Side-chain swaps in a minibinder against a Thermus nucleotidyl transferase domain

The target was the polymerase nucleotidyl transferase domain-containing protein from Thermus.

Target sequence: MTREEALAKLTSPEVRSLMERHQVRRLHLVGSHARGEAGEGSDLDLLVEFFPMSPEQHAAAYLGLLLDLEAILGCPVDLLEAGAVVNPFLQESLLRDRQEVYAA

Starting binder sequence: QSFKEKIKEFLKRGFKSENQKFMYEYIIDFLKEEGYDIEELKSLLKNGKYKELIKKMLKILEQ

A model of the two together, with the target as the first chain:
């Protein structure tokens, strides 16, 4: 799908409801879709920030959000968090290319 | 859908990136609390053997 198609799906009311349900503070489109360079079959790369929560809540929110997003979007999702990205070149690229699609 | 079924669904998609390591750590803790022997799983995770880790986790969860 194109960058524009991804943005339209990600700003839909259904996705907005998922953000609220899973205590998401911010969601960004990143990677090849954000750059307009996605090929056929590329995963949709998303950068998520959750509100503060316990480790147990975090695992449940991450898992639930991932599965719910894939079900709604009908495509594979790679759900990333800035704090878990260890490669500094990758982290810099993600922050540079990111496009905000949700903020609480 | 139960939390166990969600874990199985997550595992079946395969390993995507090191960003997900915390989920595998959490799944190991979940299995430990359920009474399973997790020492081999910890070793596989430490050595980054995610394909074998996933296979063994699914075997446990399908029992």
């Amino acid at each position: 799908m194109t960058r524009e198609e991804a943005l339209a799906k990600l700003t839909s009311p259904e996705v907005r409801s998922l953000m609220e349900r899973h205590q998401v503070r911010r969601l960004h489109l990143v990677g090849s879709h954000a750059r307009g360079e996605a090929g056929e079959g590329s995963d949709l790369d998303l950068l998520v920030e959750f509100f503060p929560m316990s480790p147990e809540q975090h695992a449940a929110a991450y898992l639930g959000l991932l599965l719910d997003l894939e079900a709604i979007l009908g495509c594979p999702v790679d759900l990333l968090e800035a704090g878990a990205v260890v490669n500094p070149f990758l982290q810099e690229s993600l922050l540079r290319d990111r496009q905000e699609v949700y903020a609480a | 859908q139960s939390f166990k079924e969600k874990i199985k669904e997550f595992l079946k998609r395969g390993f995507k990136s090191e960003n997900q390591k915390f989920m595998y750590e959490y799944i190991i803790d979940f299995l430990k609390e359920e009474g399973y022997d997790i020492e081999e799983l910890k070793s596989l995770l430490k050595n980054g053997k995610y394909k074998e880790l996933i296979k063994k986790m699914l075997k446990i969860l399908e029992q």

All structures and outcomes here came from computer predictions, and none was measured in an experiment.

The first variant, F22L, was predicted to bind worse than the starting design. Phe22, in the binder's second helix, had rested against the target's His58 and Tyr62, whereas leucine only grazed target Ala84. Binder Asn19 also lost its hydrogen bonds to target Tyr62 and the Leu79 backbone, and binder Lys6 left target Leu63. The smaller side chain may have been a poor substitute for a ring between aromatic neighbors.

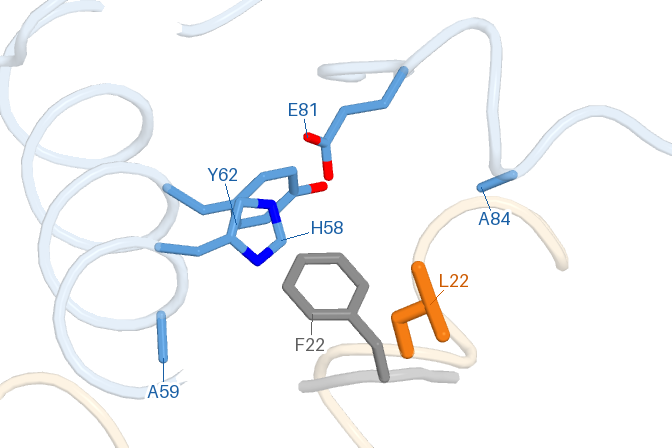
F22L beside target His58, Tyr62 and Ala84, with the old side chain in gray, the new one in orange and target residues in blue. These views use one predicted model apiece and draw its polar contacts as dashes; the description keeps to bonds found in a majority of the models.

E9A+F22V+E62D was computed to be unfavorable, so the starting design remained the running best. Val22 found no steady partner in place of the target's His58 and Tyr62. Ala9, in the binder's first helix, touched target Leu67 as glutamate had, and binder position 62 stayed off the interface. The lost ring contacts were a possible cause, but the swaps could not be separated.

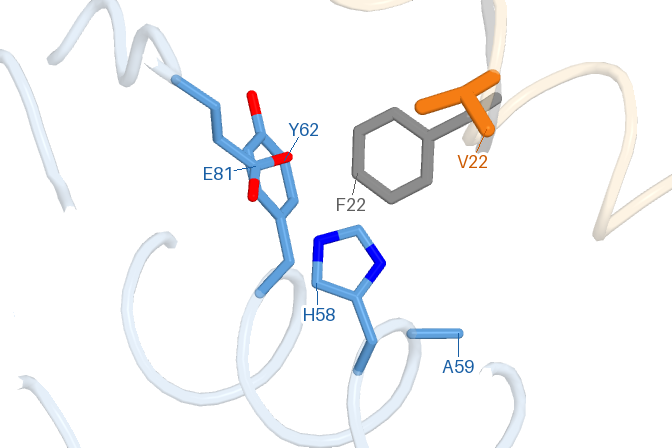
F22V near target His58 and Tyr62.

M23I+Y26E+K51E was predicted to boost binding and became the running best. Binder Tyr26 had leaned on the target's Glu56 and Ala59. Glutamate instead nestled against His58 and Ala59, forming hydrogen bonds to the histidine and the alanine's backbone. Binder Ile23 kept methionine's contacts with target Ala59, Tyr62 and Leu63, while position 51 made no lasting contact. The new hydrogen bonds offered a plausible explanation, although binder Asn19 gave up bonds of its own and no swap was tested alone.

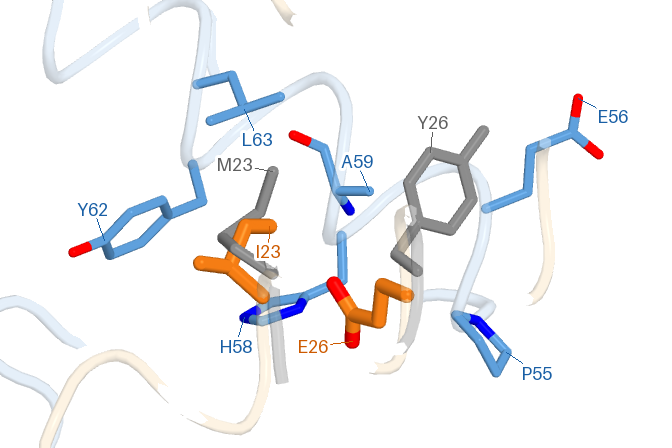
M23I and Y26E with target Glu56, His58, Ala59, Tyr62 and Leu63.

K6E+F10A+E26D was predicted to destabilize the complex severely, leaving no reliable binding arrangement. In the running best, binder Lys6 lay against target Gly64 and Leu67, and Phe10 covered target Leu63 and Leu66. The swaps reversed a charge, removed a large hydrophobic ring and shortened the acid that reached target His58. Any of these could have contributed.

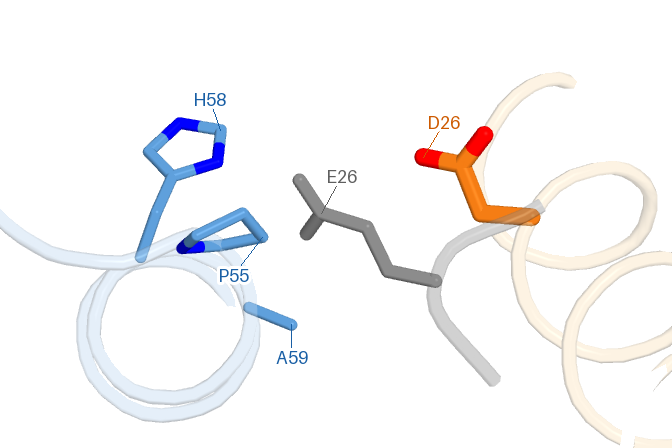
E26D near target Pro55, His58 and Ala59.

F10M+E26D was also predicted to bind far worse, and its placement on the target was uncertain. Methionine kept binder position 10 hydrophobic but lacked the flat face that phenylalanine presented to target Leu63 and Leu66. Aspartate kept the charge at position 26 but was a carbon shorter, perhaps too short to reach target His58 and Ala59. Even these conservative swaps were not tolerated together.

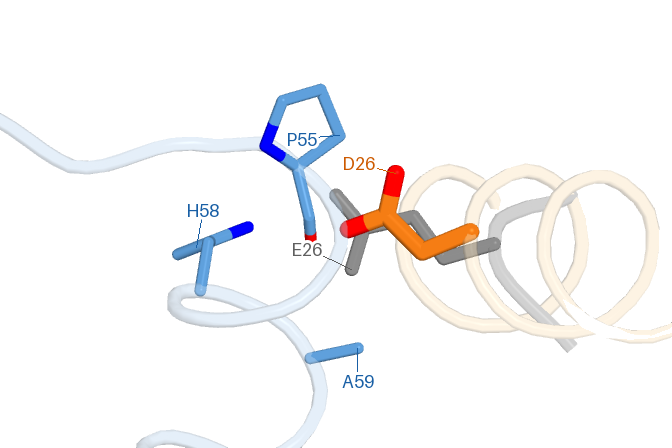
E26D alongside target Pro55, His58 and Ala59.

E9D+F22E+I23Q was computed to be strongly unfavorable and yielded no trustworthy model of the complex. Binder Phe22 and Ile23 had together covered the target's His58, Ala59, Tyr62, Leu63 and Ala84. Burying a charge and an amide on that largely nonpolar surface would probably be costly. Aspartate at binder position 9, beside target Leu67, may also have weakened the first helix.

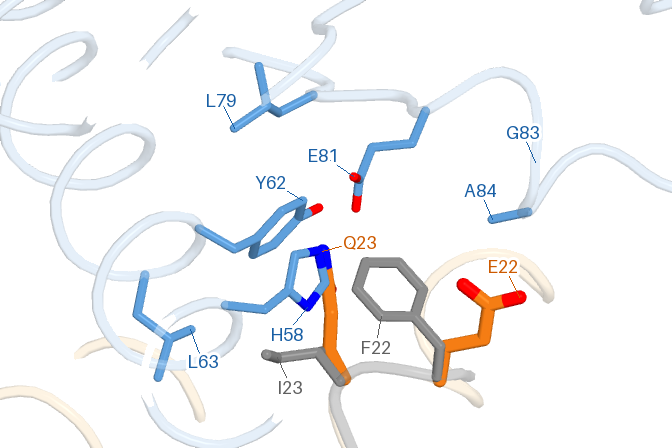
I23Q and F22E near target His58, Tyr62, Leu63 and Ala84, with the variant laid onto the earlier design's pose.

E26M alone was predicted to diminish binding sharply. Methionine still touched target Ala59 but lost the contact with His58 and the hydrogen bonds to both. Farther away, binder Lys6 left target Gly64 and Leu67, and Arg13 lost its hydrogen bond to the target's Val77 backbone. A new bond from binder Asn19 to target Asp78 did not compensate. Since methionine is similar in length to glutamate, the result suggested that the carboxylate itself mattered.

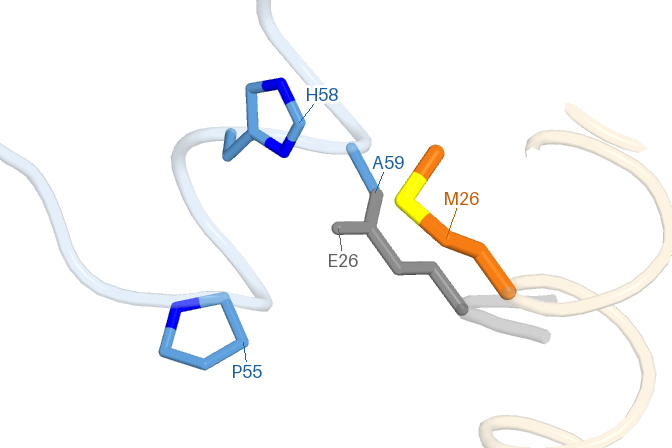
E26M beside target Pro55, His58 and Ala59.

E9A, this time by itself, was predicted to be helpful and was carried forward. Binder position 9 touched target Leu67 both before and after, so the contacts did not explain the gain. Alanine favors helices, and it removed a negative charge from beside a hydrophobic residue; either might have helped. Its earlier appearance in a losing combination had evidently been a poor guide to its effect here.

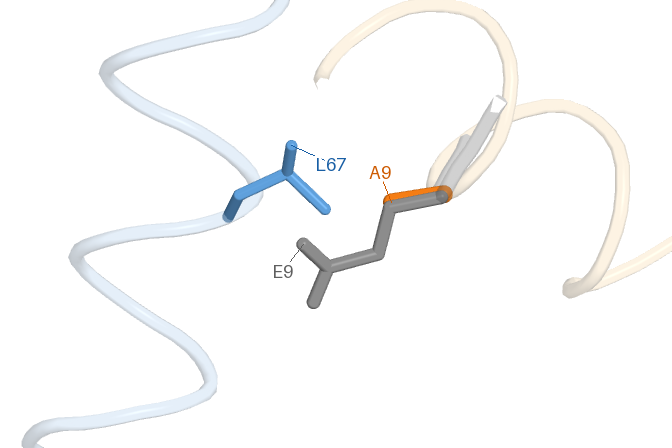
E9A next to target Leu67.

K6M+F22V was predicted to bind better and became the running best. Binder Lys6 had touched target Gly64 and Leu67, whereas Met6 lay across Leu63 and Leu67, a reasonable match of nonpolar surfaces. Val22 only brushed target His58, giving up the ring's contacts with Tyr62 and Ala84. Binder Glu26 gained target Pro55, while Phe3 lost Leu63 and Ile23 lost Ala59. Neither swap could be credited alone, but the ring at position 22 was dispensable in this setting, possibly because Glu26 now held His58.

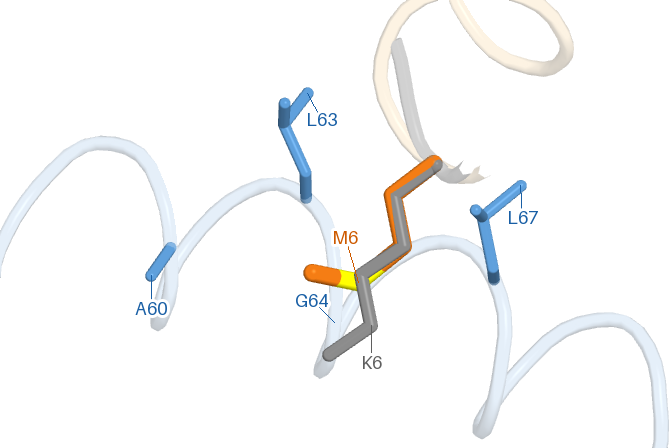
K6M with target Leu63, Gly64 and Leu67.

Q20V was predicted to be harmless but no improvement, and it was not kept. Gln20, in a binder loop, had formed a hydrogen bond with target Tyr62, which valine scarcely reached. At target Leu66, binder Phe15 gained a contact as Arg13 lost one. The hydrogen bond apparently added little, perhaps because water could replace it.

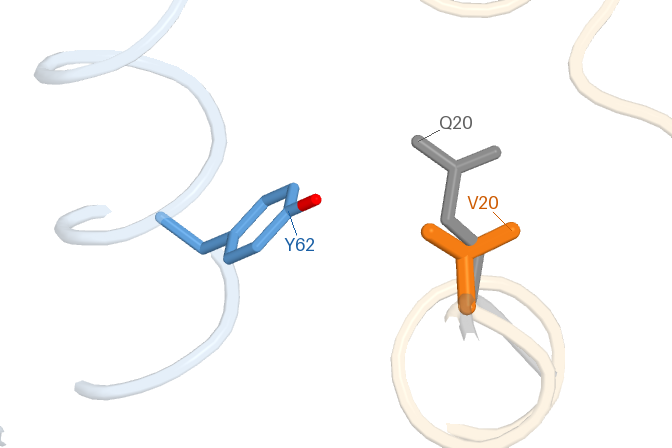
Q20V beside target Tyr62.

F3E+A9I+E26L was predicted to be very harmful, with no dependable bound structure. Binder Phe3 had sat on target Ala59 and Ala60, which offered no side-chain partner for a charge. Leucine at position 26 could not reproduce the hydrogen bonds to target His58 and Ala59, echoing E26M. The effect of isoleucine at position 9, near target Leu67, could not be distinguished.

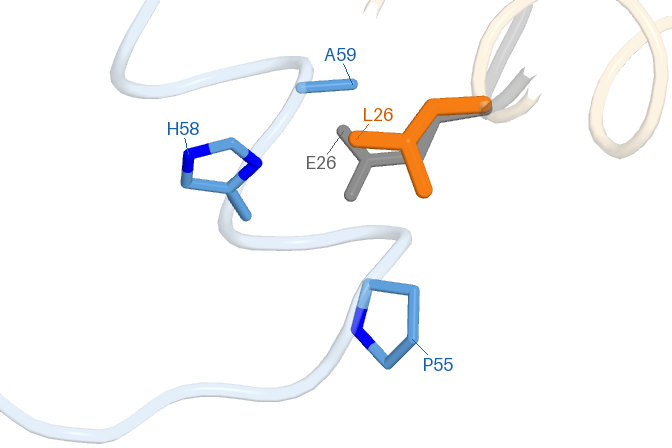
E26L near target Pro55, His58 and Ala59, with the variant superimposed on the earlier design's pose.

F10V+R13Y+N19F was computed to be highly unfavorable, and the binder could not be placed with confidence. Valine offered less surface to target Leu63 and Leu66 than Phe10 had. Tyrosine could not replace the salt bridge from binder Arg13 to target Glu70, and it also removed the group that bonded to the Val77 backbone. Phenylalanine added bulk where binder Asn19 met target Leu80. Any or all of these may have mattered.

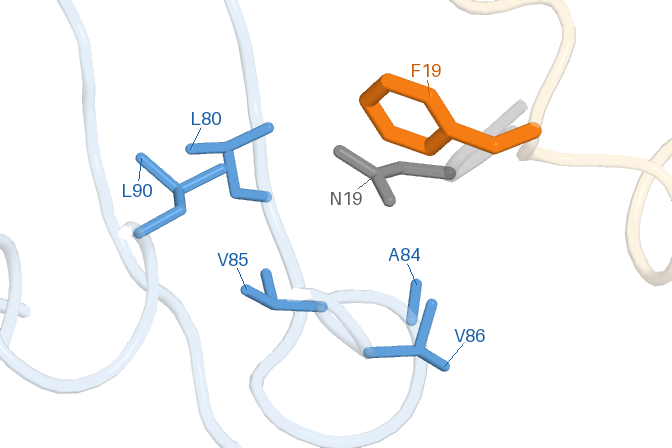
N19F near target Leu80, Ala84, Val85, Val86 and Leu90.

F3H+F10Y+I23H was predicted to bind much worse and gave no convincing complex. Each swap put polar atoms into a hydrophobic contact: binder Phe3 had faced target Ala59 and Ala60, Phe10 had faced Leu63 and Leu66, and Ile23 had faced Tyr62 and Leu63. Having a ring at each site was not enough, probably because polar groups lose their bonds to water on burial.

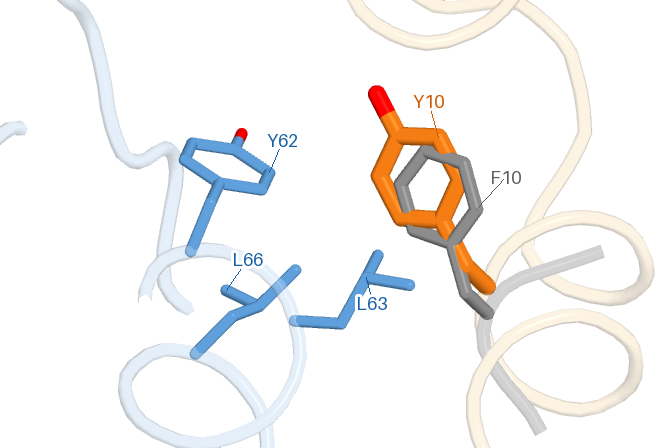
F10Y with target Tyr62, Leu63 and Leu66.

F3G+F10R+R13Q was predicted to destabilize the complex greatly, leaving the binder's position unresolved. Glycine removed the side chain over target Ala59 and Ala60 and tends to loosen helices. Arginine at binder position 10 brought a charge to the target's leucines, while glutamine at 13 removed the charge that paired with target Glu70. The positive charge thus moved to a site that seemed ill suited to it.

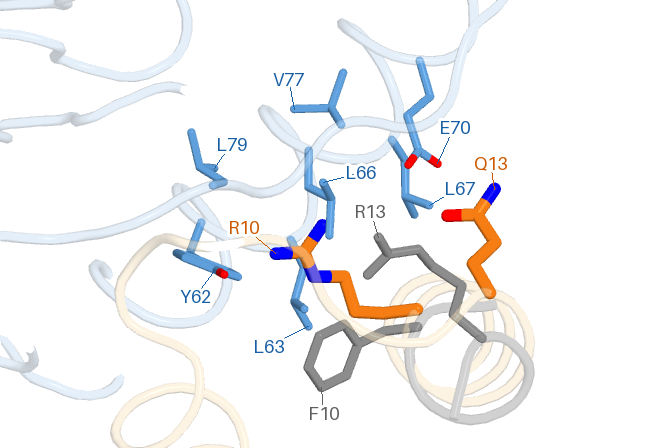
F10R and R13Q near target Leu63, Leu66, Glu70 and Val77, with the variant overlaid on the earlier design's pose.

M6Q was computed to be neutral, and the running best kept methionine. Glutamine at binder position 6 retained the contact with target Leu67 but lost the one with Leu63. This position apparently accepted a polar side chain of similar length, which cautioned against attributing the earlier K6M+F22V gain to methionine's hydrophobicity.

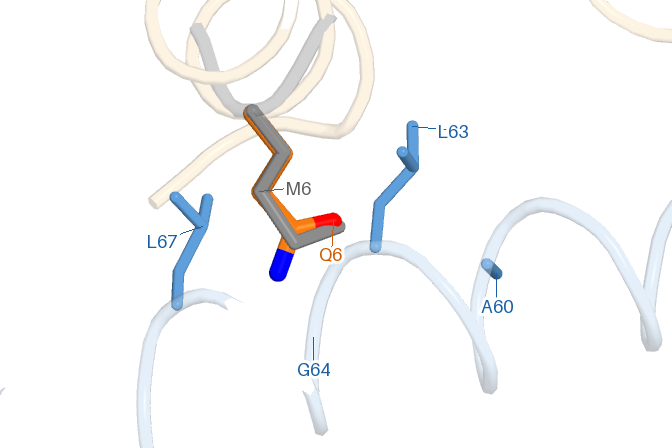
M6Q beside target Leu63 and Leu67.

F3A+F10G+R13Y was predicted to diminish binding drastically, and no credible complex emerged. The swaps stripped the binder's first helix of the rings that covered target Ala59, Ala60, Leu63 and Leu66, along with the arginine that paired with Glu70. With so much removed together, the result pointed to that helix face as a whole.

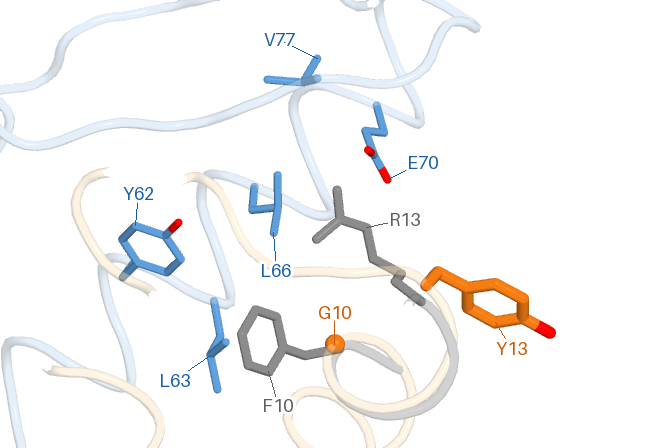
R13Y and F10G near target Leu63, Leu66, Glu70 and Val77, with the variant set onto the earlier design's pose.

F10H alone was predicted to bind far worse. Histidine kept the contact with target Leu63 but lost Leu66. Binder Arg13 also lost its hydrogen bond to the target's Val77 backbone, and binder Glu33 came close to the like-charged target Glu56. This single swap showed that position 10 was sensitive in its own right, and suggested that the leucines needed a large, nonpolar partner.

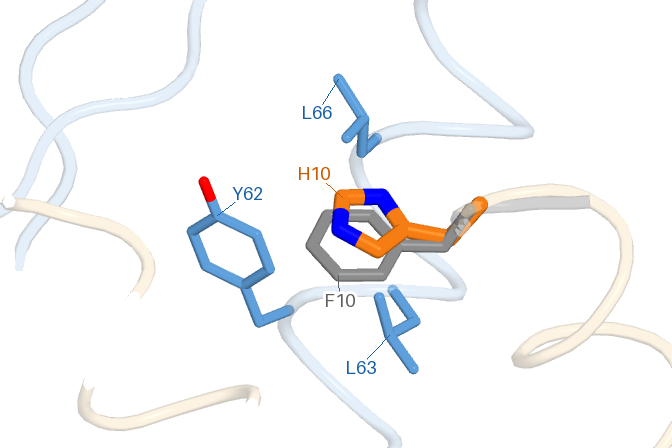
F10H with target Tyr62, Leu63 and Leu66.

E26M, now made in the updated running best, was again computed to be strongly unfavorable. Methionine retained only target Ala59, losing Pro55, His58 and the hydrogen bonds. This time no other contacts changed, which strengthened the inference that binder Glu26 was a polar anchor.

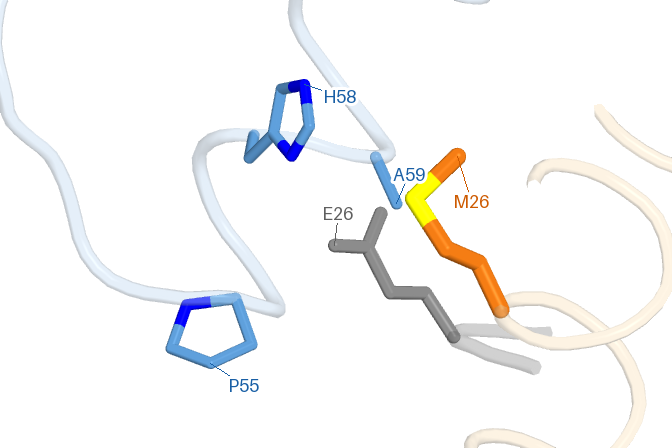
E26M near target Pro55, His58 and Ala59.

Q1E+A9W+G48K was predicted to stabilize the complex and became the running best. Binder Ala9 had reached only target Leu67, whereas tryptophan spread across Leu66, Leu67 and Glu70. Binder Phe3 regained target Leu63, Phe15 picked up Leu66, and Arg13 shifted its packing from Leu66 to Glu70, while Gln20 lost its bond to Tyr62. Neither Glu1 nor Lys48 of the binder made steady contact. The broad tryptophan ring was therefore the likeliest contributor, though it was not tested alone.

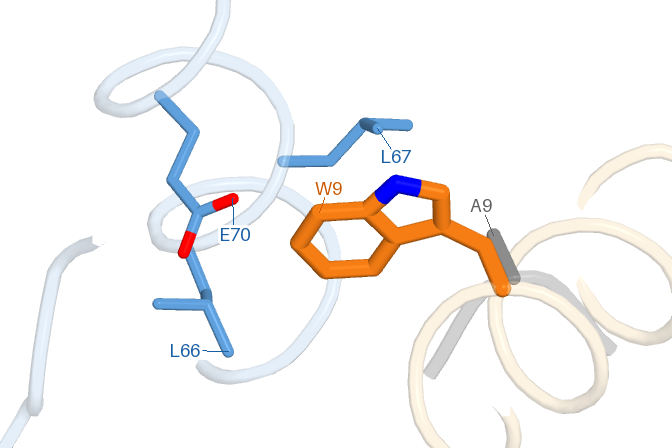
A9W against target Leu66, Leu67 and Glu70.

That variant was the overall best, with a confidently modelled interface, and was predicted to bind far better than the starting design. Relative to the start, it carried Q1E+K6M+E9W+F22V+M23I+Y26E+G48K+K51E.

Final binder sequence: ESFKEMIKWFLKRGFKSENQKVIYEEIIDFLKEEGYDIEELKSLLKNKKYEELIKKMLKILEQ

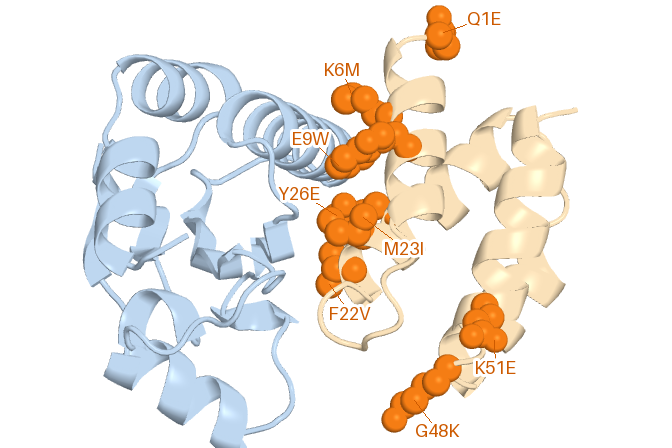
The whole final complex, with the target in pale blue, the binder in pale orange and side chains that differ from the start as orange spheres.

For this target, the predictions favored hydrophobic cover along the helix running from Ala59 to Leu67, with a polar anchor at each end. Binder Phe10 belonged over target Leu63 and Leu66, and Glu26 belonged at target His58 and the Ala59 backbone; single swaps supported both. Binder Arg13, paired with target Glu70 and the Val77 backbone, and the nonpolar Phe3 and Ile23 also appeared worth keeping, although they were changed only in combinations. At binder position 9, alanine was preferred to glutamate, and the best design used tryptophan to extend the cover.

Binder positions 6 and 20 were more forgiving, and the need for a ring at 22 seemed to depend on the rest of the design. The predictions argued against smaller or more polar side chains at position 10, hydrophobic replacements for Glu26, and new charges on the target's nonpolar face.